# Mutations in a nanobody against a Rubrobacter ArsR/SmtB regulator

The target is a metalloregulator ArsR/SmtB family transcription factor from Rubrobacter.

Target sequence: MRPMHGTRRTRPAEAGPADAHIAPEIREASELLKVLGDLTRMRLLCALLREGELSVGGLQAALGMSQSAVSHQLRVLRDARLVGFERSGKTVRYSLADDHVRDLLRVVLEHARHD

Starting nanobody, numbered sequentially along the chain: QVQLVESGGGMVQPGGSLRLSCAASGFSFRFFGMSWVRRAPGKGPEWVSYIYSDGSIILYADSVKGRFTISRDNAKNTLYLQMNSLKPEDTALYYCARDLGGGYGRIYWGQGTQVTVSS

Here is the predicted structure of the unmutated complex.
Amino acid sequence: MRPMHGTRRTRPAEAGPADAHIAPEIREASELLKVLGDLTRMRLLCALLREGELSVGGLQAALGMSQSAVSHQLRVLRDARLVGFERSGKTVRYSLADDHVRDLLRVVLEHARHD
Amino acid sequence: QVQLVESGGGMVQPGGSLRLSCAASGFSFRFFGMSWVRRAPGKGPEWVSYIYSDGSIILYADSVKGRFTISRDNAKNTLYLQMNSLKPEDTALYYCARDLGGGYGRIYWGQGTQVTVSS
Repeated sequence: MRPMHGTRRTRPAEAGPADAHIAPEIREASELLKVLGDLTRMRLLCALLREGELSVGGLQAALGMSQSAVSHQLRVLRDARLVGFERSGKTVRYSLADDHVRDLLRVVLEHARHD
Repeated sequence: QVQLVESGGGMVQPGGSLRLSCAASGFSFRFFGMSWVRRAPGKGPEWVSYIYSDGSIILYADSVKGRFTISRDNAKNTLYLQMNSLKPEDTALYYCARDLGGGYGRIYWGQGTQVTVSS
């Protein structure tokens, strides 16, 4: 059981005078949220949130999608650093990239569930 | 299959130190935050500390702040707990755990390692 606050504070990169218009982390956050704004990608991320790790085959079964469709979505998510993967024996298992991504998904889902 | 094996426990006098280790296998350790949890005699589980997958955020229970230090080595798939200034009330069975939080997924933990603080 994890006590206390599930939330964390990000440690922004120090923005120098050369970034007087927009802090780089704000632009990066905007691009990240655009990736999250897709129902298929959200369904995939939620499957990983629930299961921890899944192979491509596991994601196919969870989402009802073809191997090529799942692999395409995983590439988009990997490029956005929302998922990671690791080979374990003969299989490749995918998971959410870190706890920051888990925290983000949990907060968004909790907000969507409010009355 | 997820496996977590704790080690490094033992008997130590009050004021002493111990370093616990947890060897992880069967999952992609570097992507998961990890906890230390302890169970004192006759009590339920008590959360001790948590570290994010990348080490960027570290949390401690109030009872151990300033005395315990959690760390991880993702290249070795190993979680650590450095325990200093040990007190008799730190006596417990210590587990490392993978908990996805918010009631999602299964919690995995090992068999635990016993820490006994007594003269």

All structures and effects on binding described here are computed, not measured.

1. Mutating the nanobody's phenylalanine 31 to tryptophan is expected to reduce affinity. In CDR1, Phe31 lies against the target's Gly84 and Phe85, and its backbone hydrogen bonds to target Arg102. The mutant cannot be placed reliably, perhaps because the larger ring fits poorly with the loop as it stands.

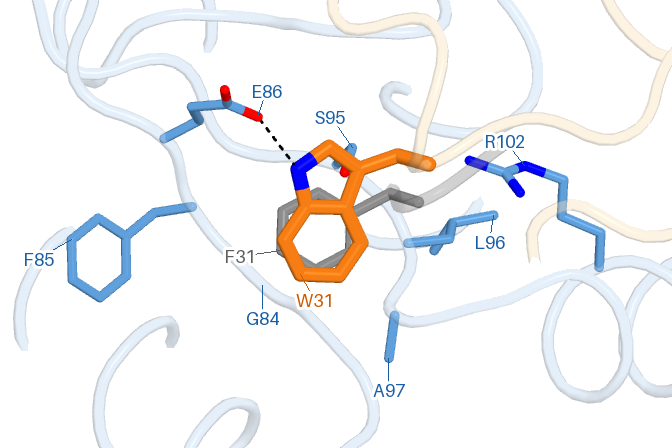
Phenylalanine 31 (gray) to tryptophan (orange), with target residues including Gly84, Phe85 and Arg102 in blue. Each close-up shows one of several predicted models, with close polar atoms joined by dashes; the text goes by what most predictions agree on, which may be fewer bonds.

2. With phenylalanine 32 to histidine, predicted binding is reduced. This CDR1 ring covers the target's Gly52, Glu53, Ser95 and Arg102. A smaller, more polar ring may cover them less well, though no trustworthy model of the complex emerges to show it.

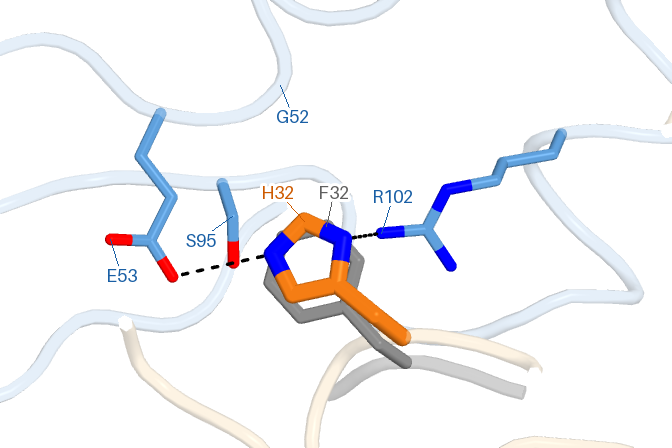
Phenylalanine 32 to histidine, beside target Gly52, Glu53, Ser95 and Arg102.

3. Together, glycine 33 to aspartate and tyrosine 52 to glutamate are predicted to diminish binding, so the starting design stays. The Gly33 backbone hydrogen bonds to target Asp99, while Tyr52 in CDR2 rests on target Asp99 and His100 and hydrogen bonds to Asp103. The mutant's placement is uncertain, but this acidic patch plausibly repels added carboxylates.

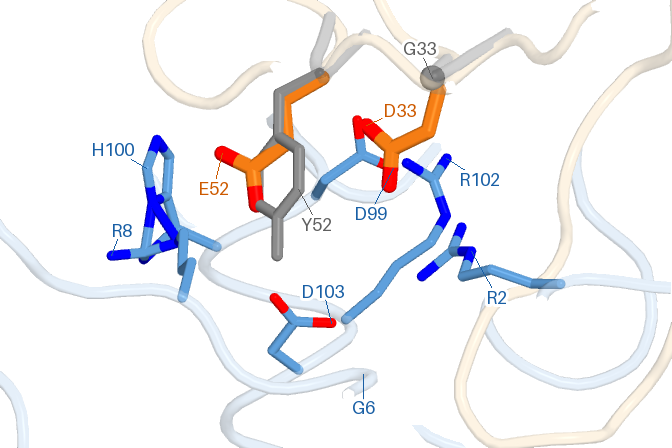
Tyrosine 52 to glutamate and glycine 33 to aspartate, overlaid on the earlier pose near target Asp99, His100 and Asp103.

4. Serine 28 to threonine with glycine 103 to arginine is expected to enhance affinity, giving a new best design so far. Thr28 still meets target Glu53 and Glu86, though without serine's backbone hydrogen bond. In CDR3, where Gly103 has no lasting contact, Arg103 forms a salt bridge with target Glu110 and lies against target Arg113 despite their like charge. The nanobody's Tyr104 trades target Arg106 for Glu110, and its Arg98 gains a hydrogen bond to the backbone of target Glu51.

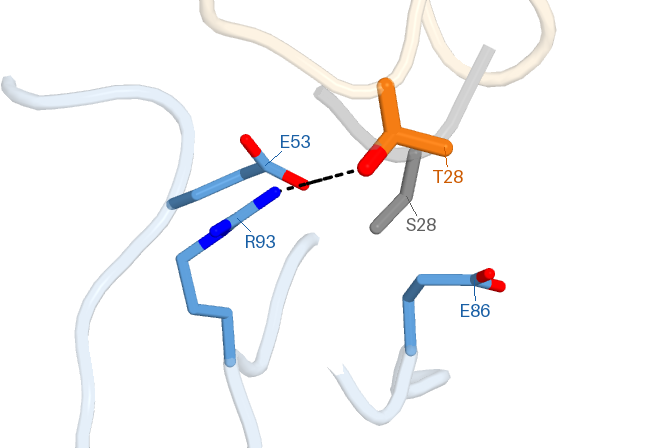
Serine 28 to threonine, with target Glu53, Glu86 and Arg93.

5. Reverting arginine 103 to glycine is predicted to diminish binding sharply. The side chain that pairs with target Glu110 is gone, and the nanobody no longer docks convincingly. Since Thr28 remains, this points to Arg103 as the main source of the preceding gain.

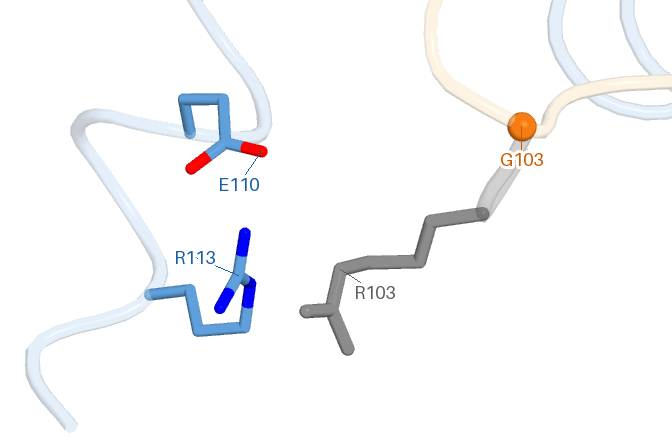
Arginine 103 to glycine, facing target Glu110 and Arg113.

6. Phenylalanine 32 to histidine, now alongside Thr28 and Arg103, is expected to reduce affinity greatly. Here Phe32 contacts target Gly52, Glu53 and Arg102, and replacing it again leaves the binding mode unresolved. The new CDR3 contacts apparently do not compensate.

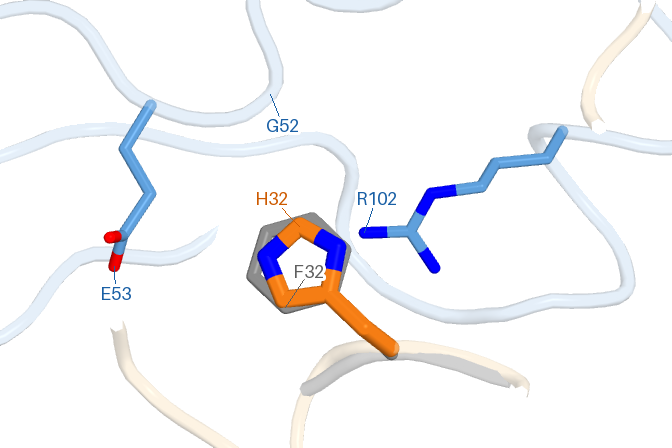
Phenylalanine 32 to histidine, superimposed on the earlier pose by target Gly52, Glu53 and Arg102.

7. For phenylalanine 27 to lysine plus tyrosine 104 to lysine, predicted binding is reduced. Phe27 only grazes target Glu53, whereas Tyr104 sits against target Leu49, Leu109 and Glu110, hydrogen bonding to Glu110 and, backbone to backbone, to Arg50. Losing that ring is the likelier cause, but the mutant has no dependable pose and either mutation could contribute.

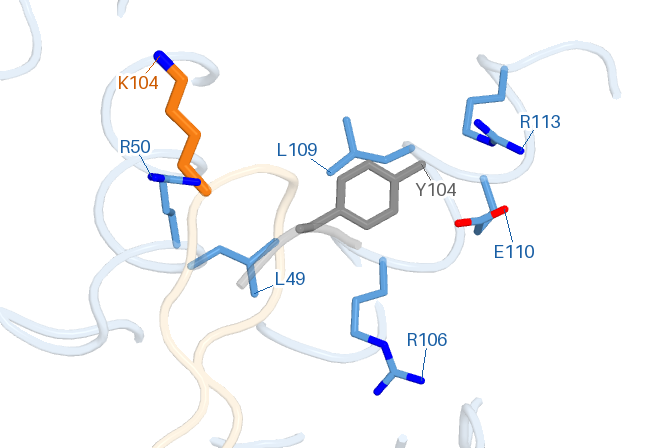
Tyrosine 104 to lysine, overlaid on the earlier pose among target Leu49, Leu109 and Glu110.

8. In CDR2, tyrosine 50 to asparagine with serine 53 to arginine is predicted to diminish binding. Tyr50 leans on target Arg2, and both original residues hydrogen bond to target Asp99. Arginine would complement that charge but may be too long for serine's place; the modelled complex is too uncertain to tell.

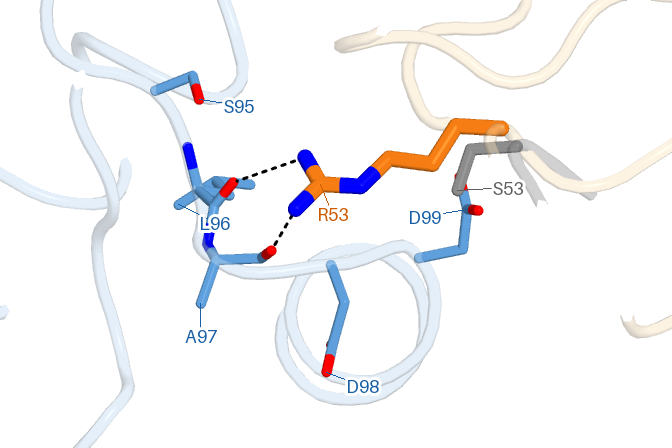
Serine 53 to arginine, near the target stretch from Ser95 to Asp99.

9. Changing the nanobody's aspartate 99 to arginine is expected to reduce affinity substantially. This CDR3 residue merely brushes target Met1 and Arg2, so its contacts do not explain so large an effect. The mutant finds no settled position, and the charge reversal may disturb the loop itself.

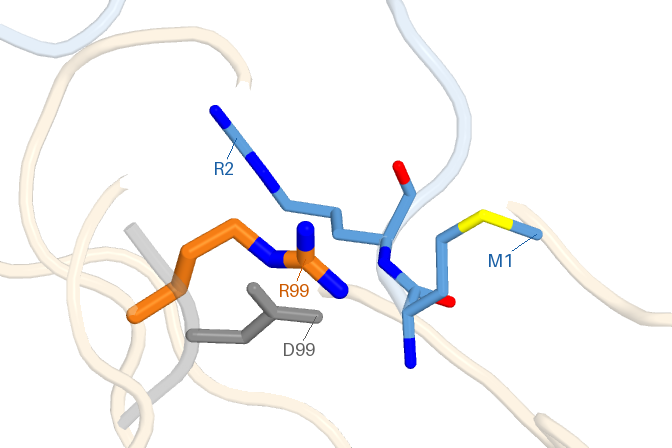
Aspartate 99 to arginine, laid over the earlier pose with target Met1 and Arg2.

10. Tyrosine 104 to glutamine leaves predicted binding much reduced, and the design from mutant 4 stays. Glutamine could still hydrogen bond to target Glu110, but it has no broad ring to lay against target Leu49 and Leu109. No reliable complex results, suggesting that the aromatic packing matters.

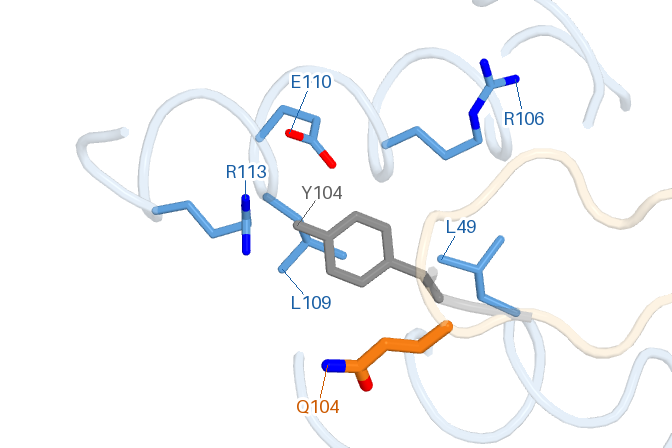
Tyrosine 104 to glutamine, superimposed on the earlier pose near target Leu49, Leu109 and Glu110.

11. Glycine 105 to glutamate is predicted to boost binding and is carried forward. Gly105 only skims target Leu49 and Arg50, while Glu105 lies along Leu49 and forms a salt bridge with target Arg106. The nanobody's Asp99 also pairs with that arginine. These gains seem to outweigh lost packing elsewhere, including that of Tyr52 on target His100 and Tyr104 on target Glu110.

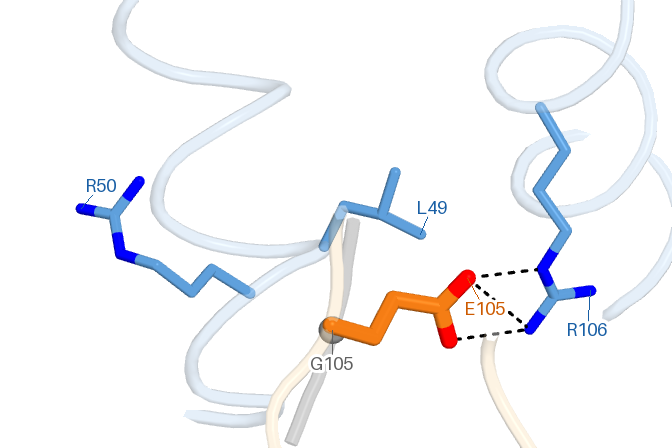
Glycine 105 to glutamate, with target Leu49, Arg50 and Arg106.

12. With isoleucine 57 to lysine, predicted binding is improved, and Lys57 joins the best design so far. Neither side chain at this CDR2 position makes a persistent contact with the target, so the contacts offer no explanation.

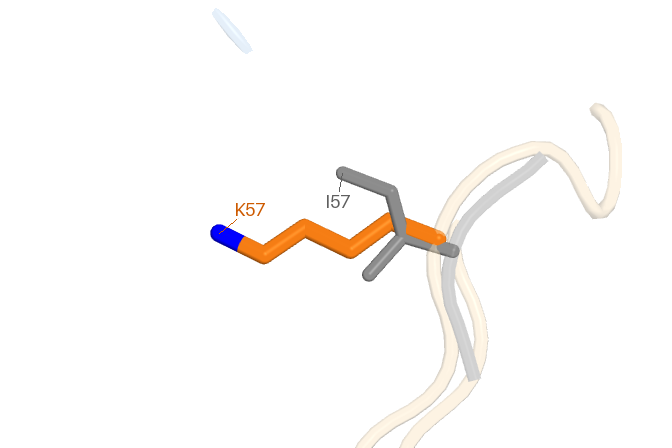
Isoleucine 57 to lysine, with no target residue close enough to draw.

13. In CDR3, arginine 98 to phenylalanine plus arginine 106 to lysine is expected to reduce affinity severely. Arg98 hydrogen bonds to the backbone of target Glu51, while the nanobody's Arg106 forms a salt bridge with that glutamate and pairs backbones with target Arg50. The mutant lacks a credible pose. Phenylalanine's side chain cannot donate a hydrogen bond and lysine has a shorter reach, so either could loosen this hold.

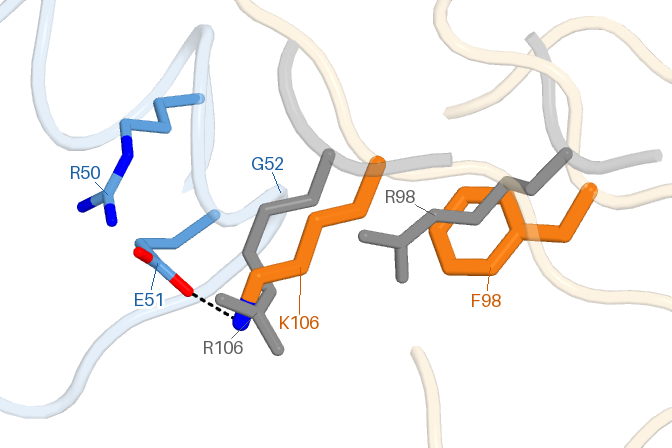
Arginine 106 to lysine and arginine 98 to phenylalanine, by target Arg50, Glu51 and Gly52.

14. Combining phenylalanine 31 to tyrosine, glycine 33 to serine and tyrosine 108 to tryptophan is predicted to diminish binding markedly. Beforehand, Phe31 rests on target Phe85 and Glu86, the Gly33 backbone bonds to target Asp99, and Tyr108 hardly reaches target Glu51. Every mutation adds bulk, so crowding is possible, but the complex is poorly defined and no single culprit can be identified.

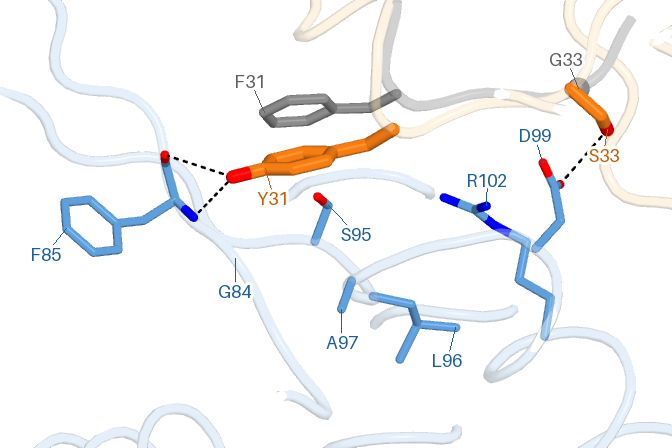
Phenylalanine 31 to tyrosine and glycine 33 to serine, near target Phe85, Asp99 and Arg102.

15. Combining phenylalanine 31 to tryptophan, phenylalanine 32 to histidine and glycine 102 to serine is expected to enhance affinity, and all three are kept. Trp31 retains phenylalanine's contacts and extends to target Glu53 and Ser95. His32 stays against target Gly52 and Glu53 and adds a hydrogen bond to Glu53. Ser102 meets target Arg106, where glycine has no stable contact, although the nanobody's Asp99 loses its salt bridge there and sits near the like-charged target Asp99. Trp31 and His32 are each unfavorable alone in earlier designs, so their value probably depends on each other, on Ser102 or on the intervening mutations.

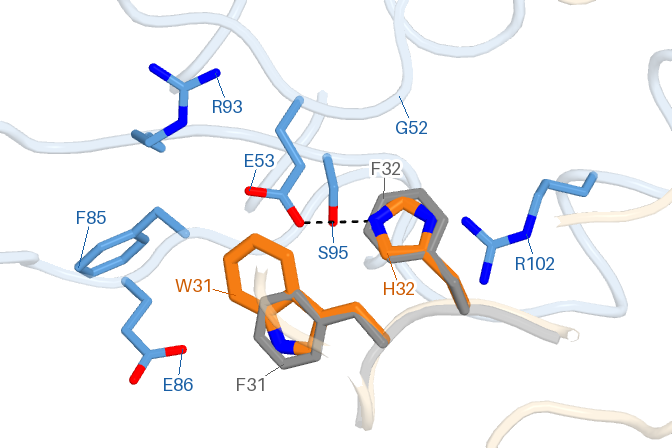
Phenylalanine 31 to tryptophan and phenylalanine 32 to histidine, with target Gly52, Glu53, Phe85, Glu86 and Ser95.

16. On mutating tyrosine 50 to threonine, predicted binding is greatly reduced, and the docking becomes unreliable. By now Tyr50 makes only glancing contact with target Asp99 and Arg106, too little to explain the loss. Its ring may instead support the nanobody's own loops, which would also fit the earlier mutant containing Asn50.

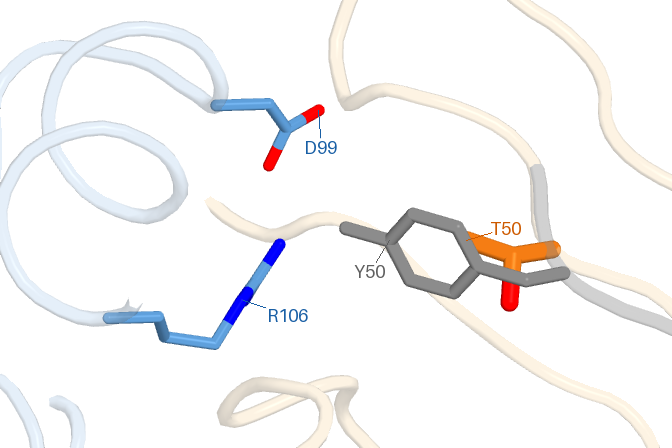
Tyrosine 50 to threonine, near target Asp99 and Arg106.

17. Glutamate 105 to alanine is predicted to diminish binding, so Glu105 stays. Alanine loses the salt bridge to target Arg106 and scarcely reaches target Leu49 and Arg50. The nanobody's Asp99 switches from target Arg102 to Arg106, and Gly33 loses its hydrogen bond to target Asp99. As with glycine, a small neutral residue seems unable to supply glutamate's reach and charge.

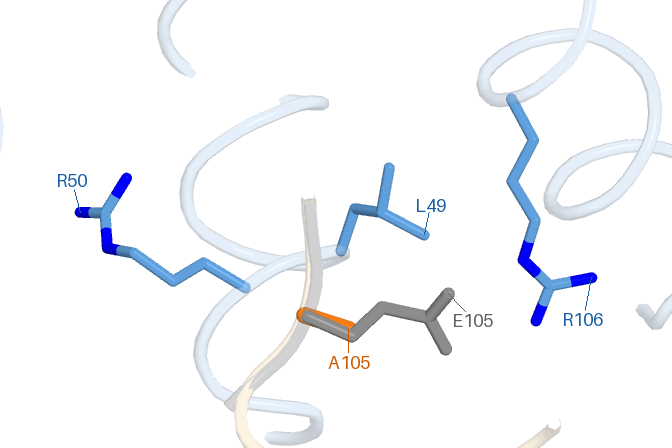
Glutamate 105 to alanine, with target Leu49, Arg50 and Arg106.

The best design overall is mutant 15, with predicted binding much improved over the start and a confidently modelled interface. It carries Thr28, Trp31, His32, Lys57, Ser102, Arg103 and Glu105.

Final sequence: QVQLVESGGGMVQPGGSLRLSCAASGFTFRWHGMSWVRRAPGKGPEWVSYIYSDGSKILYADSVKGRFTISRDNAKNTLYLQMNSLKPEDTALYYCARDLGSRYERIYWGQGTQVTVSS

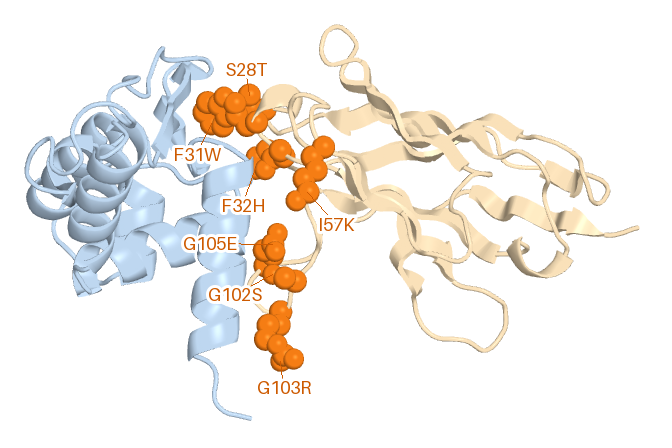
The final complex, with the target pale blue, the nanobody pale orange and side chains that differ from the start as orange spheres.

The predictions favor a CDR3 that matches the target's mixed charges: Arg103 for target Glu110, Glu105 for target Arg106, and the nanobody's Arg98 and Arg106 for target Glu51. Among them, Tyr104 supplies an aromatic ring for target Leu49 and Leu109. In CDR1 they favor rings at positions 31 and 32 over target Gly52, Glu53, Phe85 and Glu86, with tryptophan and histidine supported only together and alongside Ser102. Around target Asp99 and Asp103, they favor keeping the neutral hydrogen bonding of Gly33, Tyr52 and Ser53.

The predictions argue against shortening Arg103 or Glu105, removing the ring of Tyr104 and, on the evidence of combined mutations, adding acids or bulk opposite target Asp99. They also favor keeping the nanobody's Tyr50 and Asp99, which appear to matter even when they make little contact with the target.